# Fitting a helical minibinder to lamprey deoxyguanosine kinase

This site on lamprey deoxyguanosine kinase poses a problem of mixed chemistry. Its largely helical surface presents tryptophans and leucines among threonines and charged side chains. A binder must cover the nonpolar groups while leaving the polar ones a partner or access to water.

Target sequence: MPAESSSVSQSTPTSSSSSSSSSPSPPPHRLADLRWSTAEVRMAETSDSSVRQRCFKKISVEGNIACGKSTLVKVLQKLRPNWHVVPEPLEKWQNVVGRESGSMPAEMGAASNLLGLRLGDPKRWAYTFQTWATLSRLHIALAASHPPERHTVYERSVYSNRYVFAASLHEQGSMNDTEWVVYQEWQGWLLSELDKRVELDGMVYLRAEPEACLARMRVRNREEERGVGLEYLDALHKRHENWLVDRTTVVHHPCSSDTPVLVLDANQDFESNEELQAELINQIEDFLDKI

The starting minibinder has 81 residues and meets the site with two helices.

Starting sequence: GEEREERRELRKLFKEILKDYREDMKEFIKEFKKEIDESDDGDDDNDELEEMYEEMVEFLEWIEDLIEELEEEEEEEEEAS

In silico complex, binder last:
């Protein structure tokens, strides 16, 4: 099957294995390609890449709003075309903060802000959207080959969905206590069931100060980002720092405090600097070789 | 064992959470469609909103398929027991 990206999984479906119990599968839609059963999960577990002597890795690129992640991912696609790069699904939804500012609450997240601009009720929909974002990433990850047949780089991850964005929404009251408990329970159970299929071999943290992120965000001047201020960027920055640098965030299997992290300095704008772009990509490649 | 039985119970709980979520997502899509219908035709933003709507519909279809798969798996386990 050809390489999967978040936008093209349909180019790959041949008949997936149906479960052994009888139900013939209709040809699935791209998001509906997920088939798992106890038998299929057991077969995937026995196909561990370490047994096959294939050393392809799965990593994520993490970072604050406007830190340069999308630029880095595009440069990576250009300079390493044989790697599988998975752009962030629902990007327009995930980068928008809530409606209540000039001064929008820092924790609203991308979906809440676009919904606030269009629908007017971001607290009503915070859980709904975070669930959509998380399940979309899981669907894409499960459509990918396991073990991986090439290095795979996700633009953000199900782990940043939980430990940065959903947690921020809860801290600021947009996701209430019941929604937060339910989100954590199903997310934790589902990822534990999928185990090696969703586990990352490493994470790349594209680190920039909130002020640099704000400046870049203002230059690109997206309508849905106009309400985002330094307070929100600082809150997200602190969550990234706690999770990926200080390693003080409490994480849950299959995310581990032992997962290797490569910290890349993104305070210098690299969008128009090909030399810096190449240096960043080389550091990522060296990181993949070492993990 | 007790671990296998616990996983079955959690899978059933997840299915019920998905069913509740399905209804929530249907309401979300309905509200979003109202917003699209009130938009000015021919606006570039309106084209983007239509694409976002199609993504929502496709995602809802996937949720319905996932629920069906979980129901089928549950029936298979009951028949095997």
């Amino acid at each position: 099957m050809p390489a999967e990206s978040s936008s093209v999984s349909q180019s790959t479906p041949t008949s997936s294995s149906s479960s052994s119990s009888s139900s013939p599968s209709p040809p699935p839609h791209r998001l509906a390609d997920l088939r798992w059963s106890t038998a299929e999960v057991r077969m995937a577990e026995t196909s561990d890449s370490s047994v096959r002597q294939r050393c392809f890795k799965k990593i994520s690129v993490e970072g604050n709003i406007a830190c340069g992640k999308s630029t880095l991912v595009k440069v990576l696609q250009k300079l390493r075309p044989n790697w599988h790069v998975v752009p962030e699904p629902l990007e327009k939804w995930q980068n928008v903060v809530g409606r209540e500012s000039g001064s929008m609450p820092a924790e609203m997240g991308a979906a809440s802000n676009l919904l606030g601009l269009r629908l007017g009720d971001p607290k009503r929909w915070a859980y709904t959207f975070q669930t959509w974002a998380t399940l979309s990433r899981l669907h894409i990850a499960l459509a990918a080959s396991h073990p991986p047949e090439r290095h795979t780089v996700y633009e953000r991850s199900v782990y940043s969905n939980r430990y940065v964005f959903a947690a921020s929404l809860h801290e600021q009251g947009s996701m209430n206590d019941t929604e937060w408990v339910v989100y954590q329970e199903w997310q934790g159970w589902l990822l534990s069931e999928l185990d090696k299929r969703v586990e990352l071999d490493g994470m790349v943290y594209l680190r920039a100060e909130p002020e640099a992120c704000l400046a870049r965000m203002r230059v690109r001047n997206r309508e849905e980002e106009r309400g985002v201020g330094l307070e929100y960027l600082d809150a997200l920055h602190k969550r990234h720092e706690n999770w990926l640098v200080d390693r003080t965030t409490v994480v849950h299997h299959p995310c581990s405090s032992d997962t290797p992290v490569l910290v890349l300095d993104a305070n210098q704008d690299f969008e128009s600097n090909e030399e810096l772009q190449a240096e960043l990509i080389n550091q990522i490649e060296d990181f993949l070789d070492k993990i | 064992g007790e671990e296998r039985e616990e996983r079955r119970e959690l899978r059933k709980l997840f299915k019920e959470i998905l069913k509740d979520y399905r209804e929530d997502m249907k309401e979300f899509i309905k509200e979003f469609k109202k917003e699209i219908d009130e938009s000015d035709d021919g606006d570039d933003d309106n084209d983007e909103l239509e694409e976002m709507y199609e993504e929502m519909v496709e995602f809802l279809e996937w949720i319905e398929d996932l629920i069906e798969e979980l129901e089928e798996e549950e029936e298979e386990e009951e028949e095997a027991s």

All structures and binding effects here are computed, so however reasonable they seem, they remain unmeasured predictions. Each variant makes replacements in the binder and is compared with the parent sequence, the best design up to that point.

## 1. Positions 21 and 62

Changing tyrosine 21 to glutamine and tryptophan 62 to tyrosine gives a variant that ranks worse. In a shifted pose, binder Gln21 leaves target Thr128 and hydrogen-bonds to target Trp132. Binder Tyr62 hydrogen-bonds to target His139 but loses target Leu135. The new bonds may not repay the loss of nonpolar surface, though neither replacement is tested alone. The starting design remains the parent.

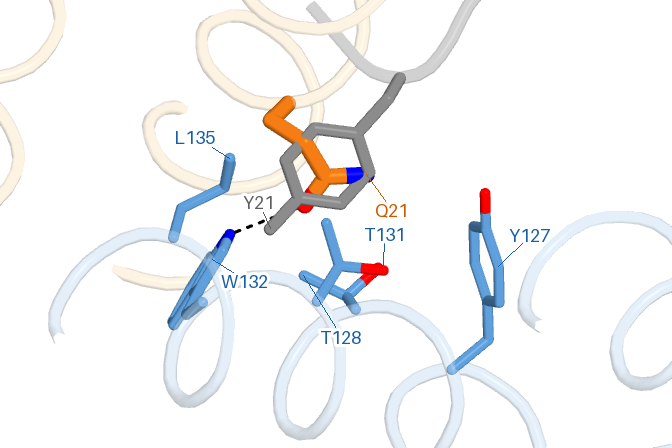
Tyrosine 21 (gray, old) to glutamine (orange, new), with target Thr128, Thr131, Trp132 and Leu135 in blue. The close-ups each come from a single predicted structure, whose polar contacts are dashed; a bond that most other predictions lack is treated as absent in the text.

## 2. Positions 10 and 73

With leucine 10 to methionine and glutamate 73 to arginine, predicted affinity rises. Binder Met10 rests against target Trp189 as the leucine does, while binder Arg73 reaches target Ala32, where glutamate has no lasting partner. The pose adjusts, and binder Phe14 meets target Leu31. Wider coverage may explain the gain, which belongs to the pair. Both replacements are carried forward.

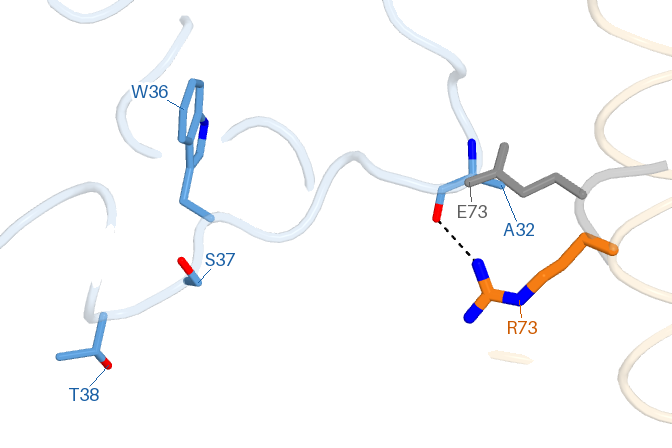
Glutamate 73 to arginine, with target Ala32 and Trp36.

## 3. Positions 18 and 52

Replacing leucine 18 with valine and methionine 52 with valine leaves the ranking about the same. Binder Val18 only grazes target Leu135. Binder Val52 keeps target Trp93 and trades target Lys92 for Val96, while binder Glu51 forms a salt bridge to that lysine. Gains and losses may cancel, and the parent stands.

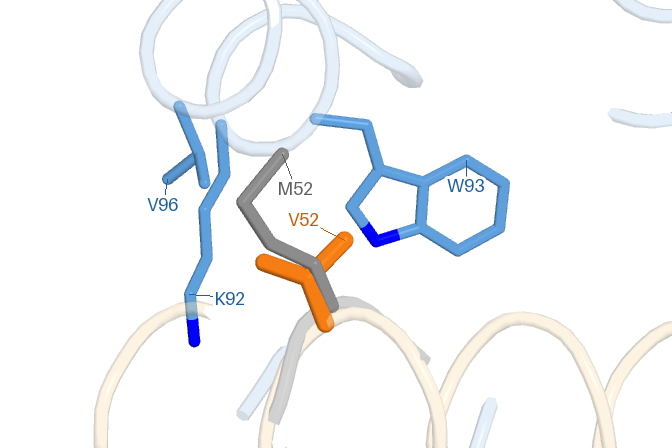
Methionine 52 to valine, with the old binder overlaid on the new pose near target Lys92, Trp93 and Val96.

## 4. Positions 21, 52 and 59

The combination of tyrosine 21 to leucine, methionine 52 to glutamate and phenylalanine 59 to aspartate is computed to be favorable. Binder Leu21 keeps target Thr131 and Trp132 but releases Thr128 and Leu135. Binder Glu52 exchanges nonpolar contact for a salt bridge to target Lys92. Binder Asp59 covers less than phenylalanine but hydrogen-bonds to target Trp132, whose indole NH is a natural donor. The shifted pose also brings binder Ile29 against that tryptophan.

Better pairing of polar groups is a plausible cause, although individual contributions cannot be separated. All three replacements enter the parent sequence.

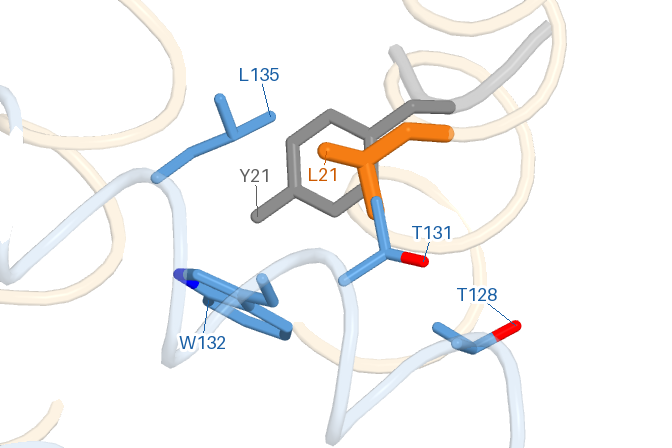
Tyrosine 21 to leucine, with target Thr128, Thr131, Trp132 and Leu135.

## 5. Positions 14 and 17

After phenylalanine 14 to tyrosine and isoleucine 17 to tyrosine, predicted affinity falls sharply. Binder Tyr14 stays among target Leu31, Trp186, Trp189 and Leu190 but loses Leu135. Binder Tyr17 keeps its neighbors and adds a hydrogen bond to target Thr131. These contacts hardly explain so large a drop. Burying a hydroxyl at 14 or fitting a ring at 17 may be costly. Neither is kept.

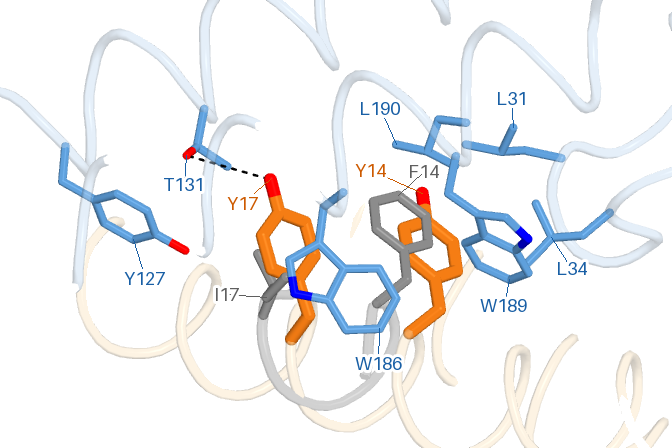
Phenylalanine 14 and isoleucine 17 to tyrosines, with target Thr131, Trp186, Trp189 and Leu190.

## 6. Positions 11 and 65

Arginine 11 to glutamate with aspartate 65 to glutamate is computed to be neutral. Binder position 11 lies against target Trp189 with either charge, suggesting that its methylene groups supply the contact. Binder position 65 has no stable partner in either form. The parent is retained.

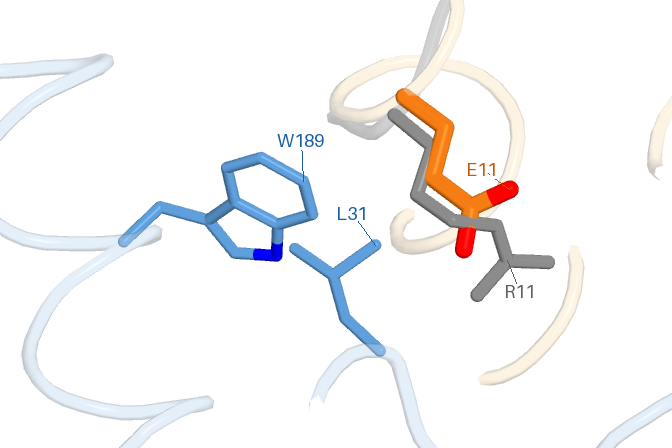
Arginine 11 to glutamate, with target Leu31 and Trp189.

## 7. Positions 6, 31 and 65

A variant with glutamate 6 to tyrosine, glutamate 31 to aspartate and aspartate 65 to glutamate ranks level with the parent. Binder Tyr6 merely brushes target Trp189, and binder Glu65 remains unengaged. Binder Asp31 leaves target Leu117 for a salt bridge with target Arg118. Any benefit may be offset as binder Phe32 parts from target Trp93. The variant is set aside.

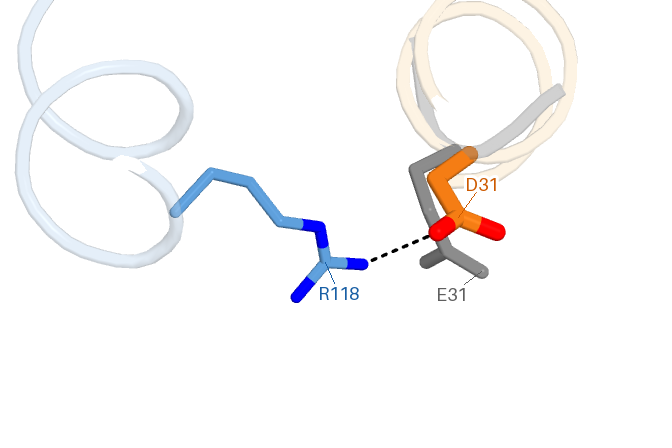
Glutamate 31 to aspartate, with the old binder overlaid on the new pose near target Arg118.

## 8. Positions 11, 49 and 69

Predicted affinity holds steady with arginine 11 to glutamate, leucine 49 to methionine and glutamate 69 to leucine. Binder Glu11 still meets target Trp189, and binder Met49 keeps target Ala110 but loses Ala111. Binder Leu69 gives up a salt bridge to target Arg30, escapes the like charge of target Asp33 and touches target Leu34. The exchange appears even, so the parent stays.

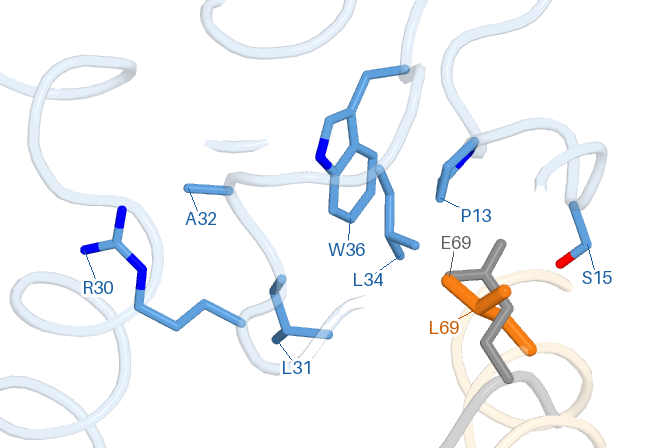
Glutamate 69 to leucine, with target Arg30, Ala32 and Leu34.

## 9. Positions 11 and 45

Pairing arginine 11 to glutamate with aspartate 45 to glutamate makes no appreciable difference to the ranking. Contact with target Trp189 again survives the charge reversal, and the longer binder Glu45 only skims target Ala111. Neither replacement is adopted.

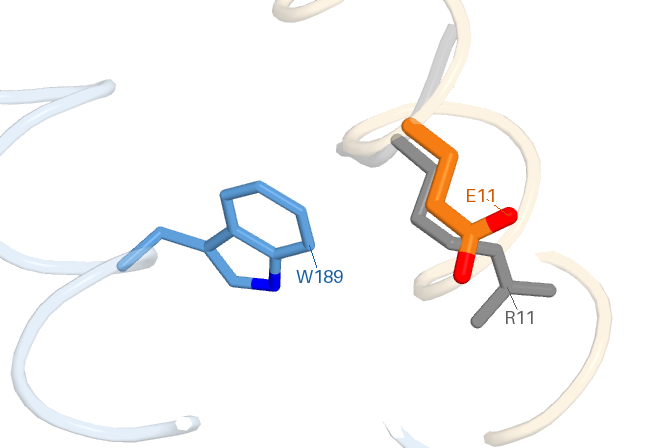
Arginine 11 to glutamate, with target Trp189.

## 10. Positions 65 and 69

With aspartate 65 to glutamate and glutamate 69 to leucine, the design ranks about as before. Binder Glu65 finds no regular partner, and binder Leu69 makes only glancing contact with target Asp33. The salt bridge to target Arg30 again seems dispensable, although a new hydrogen bond between binder Glu52 and target Trp93 may compensate. The parent is unchanged.

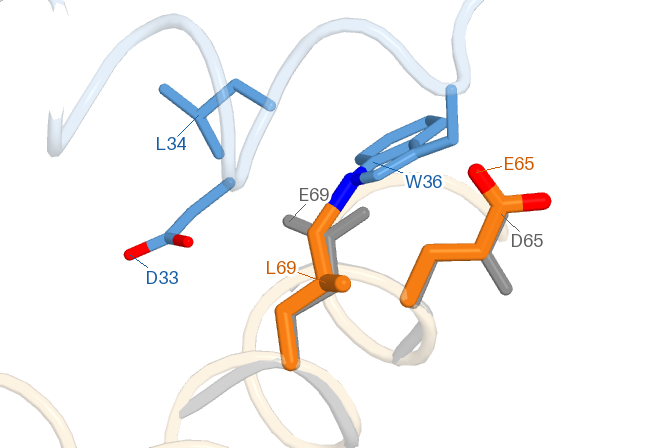
Glutamate 69 to leucine and aspartate 65 to glutamate, with the old binder overlaid on the new pose near target Asp33, Leu34 and Trp36.

## 11. Positions 25 and 62

Methionine 25 to leucine plus tryptophan 62 to asparagine is computed to be unfavorable. Binder Leu25 preserves contact with target Trp132. Binder Asn62 keeps target His139 and gains a backbone hydrogen bond with target Trp36, but loses target Leu135, as tyrosine does in variant 1. The large indole may be valuable for spanning the leucine and histidine, though both tests include a second replacement and a shifted pose. The variant is dropped.

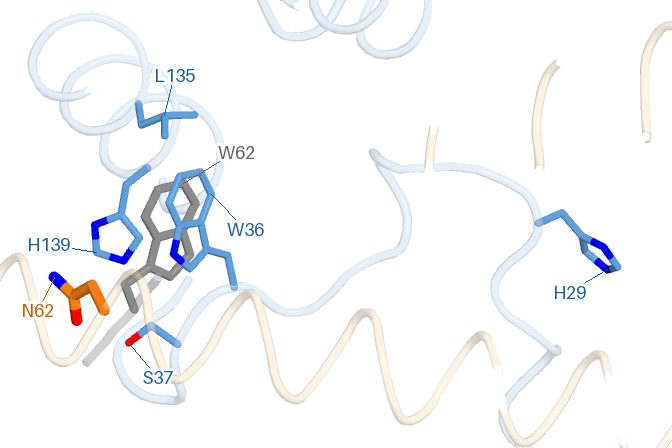
Tryptophan 62 to asparagine, with target Trp36, Leu135 and His139.

## 12. Positions 17 and 45

Isoleucine 17 to valine and aspartate 45 to glutamate leave predicted affinity essentially unchanged. The shorter binder Val17 loses target Val182 but holds Trp186, while binder Glu45 lightly brushes target Ala110 and Ala111. A smaller aliphatic residue thus seems tolerated at 17. The parent stands.

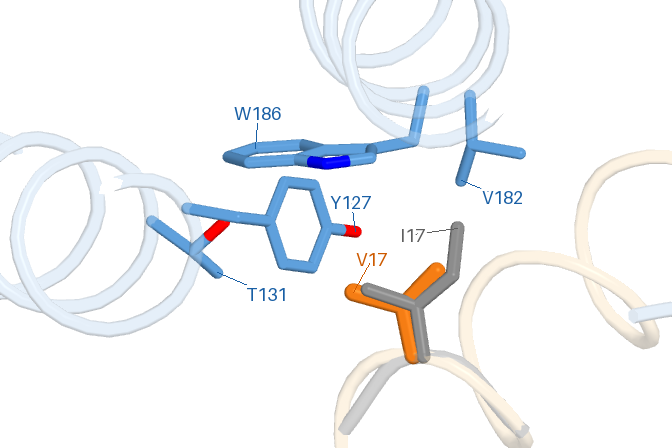
Isoleucine 17 to valine, with the old binder overlaid on the new pose near target Val182 and Trp186.

## 13. Positions 24 and 58

The variant bearing aspartate 24 to serine and glutamate 58 to leucine ranks alongside the parent. Binder Ser24 still touches target Thr128 but loses the hydrogen bond to it and the salt bridge to target Arg124. Binder Leu58 loses a faint contact with target Ser15. Such polar links may yield little net energy because water competes for them. Nothing is carried forward.

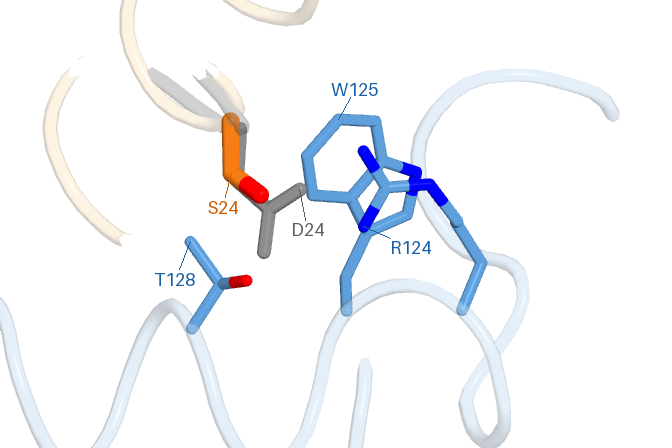
Aspartate 24 to serine, with the old binder overlaid on the new pose near target Arg124, Trp125 and Thr128.

## 14. Positions 56 and 66

Changing methionine 56 to phenylalanine and leucine 66 to tryptophan has no clear effect on predicted affinity. Binder Phe56 keeps target Leu90, Trp93 and Trp132. Binder Trp66 extends beyond target Leu31 to Leu135, His139 and Leu142, but binder Ile63 loses target Leu135. The added bulk may redistribute packing without improving it, and the parent is retained.

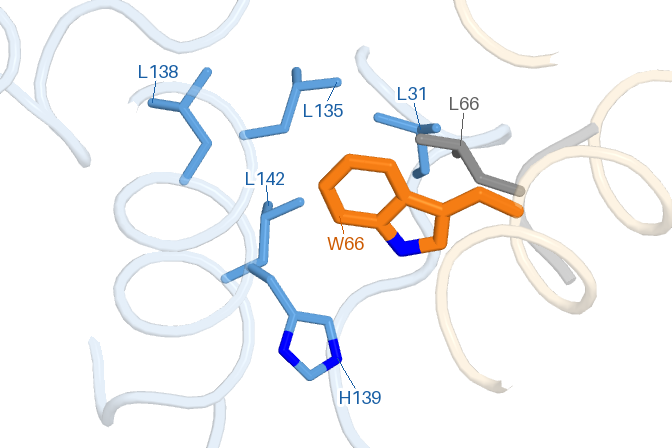
Leucine 66 to tryptophan, with target Leu31, Leu135, His139 and Leu142.

## 15. Positions 10, 21 and 52

With methionine 10 to glutamine, leucine 21 to lysine and glutamate 52 to aspartate, the design ranks far worse. The binder cannot be placed reliably, so only the parent's contacts offer clues. Lysine could bury a charge beside target Thr131 and Trp132, glutamine is a more polar partner for target Trp189, and aspartate may fall short of target Lys92. Any of these could contribute, and none is kept.

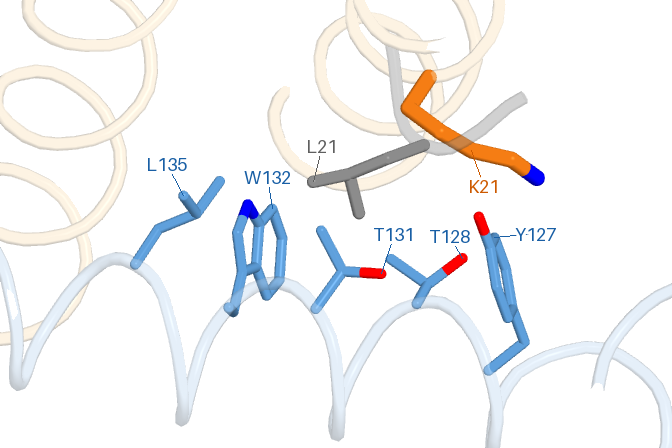
Leucine 21 to lysine, with target Thr128, Thr131, Trp132 and Leu135.

## 16. Positions 55 and 66

Glutamate 55 to methionine with leucine 66 to tyrosine is computed to be neutral. Binder position 55 has no persistent contact before or after. Binder Tyr66 keeps target Leu31 and hydrogen-bonds to target His139, but binder Ile63 again loses target Leu135. A ring at 66 appears to trade one interaction for another, and the parent stays.

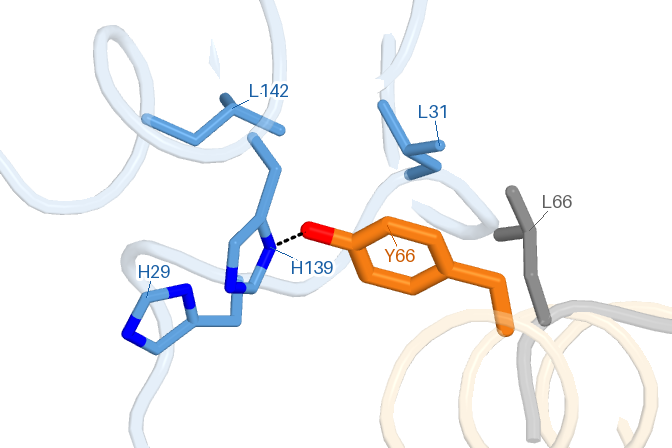
Leucine 66 to tyrosine, with target Leu31, His139 and Leu142.

## The resulting design

The best design is variant 4, which ranks far better than the start. It carries Met10 and Arg73 from variant 2, together with Leu21, Glu52 and Asp59, and its interface is predicted with confidence.

Final sequence: GEEREERREMRKLFKEILKDLREDMKEFIKEFKKEIDESDDGDDDNDELEEEYEEMVEDLEWIEDLIEELEEREEEEEEAS

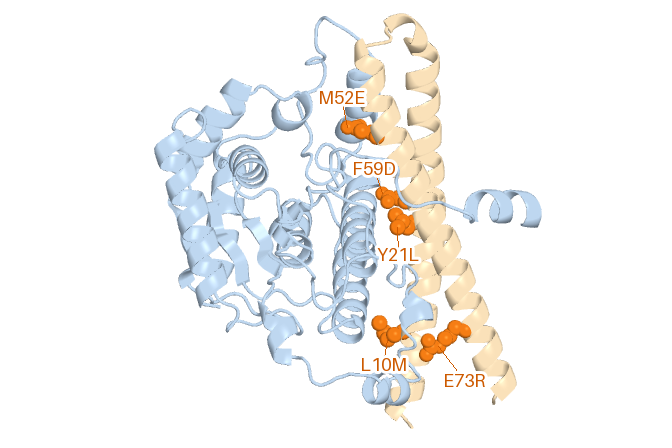
The final complex, with the target pale blue, the binder pale orange and side chains that differ from the start as orange spheres.

## What this target wants from a binder

The predictions favor a nonpolar first helix laid along the target's tryptophans. Binder Met10, Phe14 and an aliphatic residue at 17 cover the region of target Trp186 and Trp189. Binder Leu21, Met25, Phe28 and Ile29 gather around target Trp132, with Phe28 and Phe32 reaching target Trp93. Positions 28, 29 and 32 are never varied, so their roles rest on modelled contacts alone.

On the second helix, the favored design has a large hydrophobic residue at 56 and tryptophan at 62, which spans target Leu135 and His139. Binder Glu52 and Asp59 supply acidic partners for target Lys92 and Trp132, and binder Arg73 reaches target Ala32, though each is supported only in combination with other replacements.

The predictions disfavor variants with tyrosines at both 14 and 17, glutamine or lysine at 21, or a smaller polar residue at 62, again always as part of combined changes. Altering charge at binder positions 11, 24 or 69, or adding bulk at 66, brings no computed gain. Overall, they favor keeping the nonpolar center covered, since an extra hydrogen bond alone is no assurance of higher predicted affinity.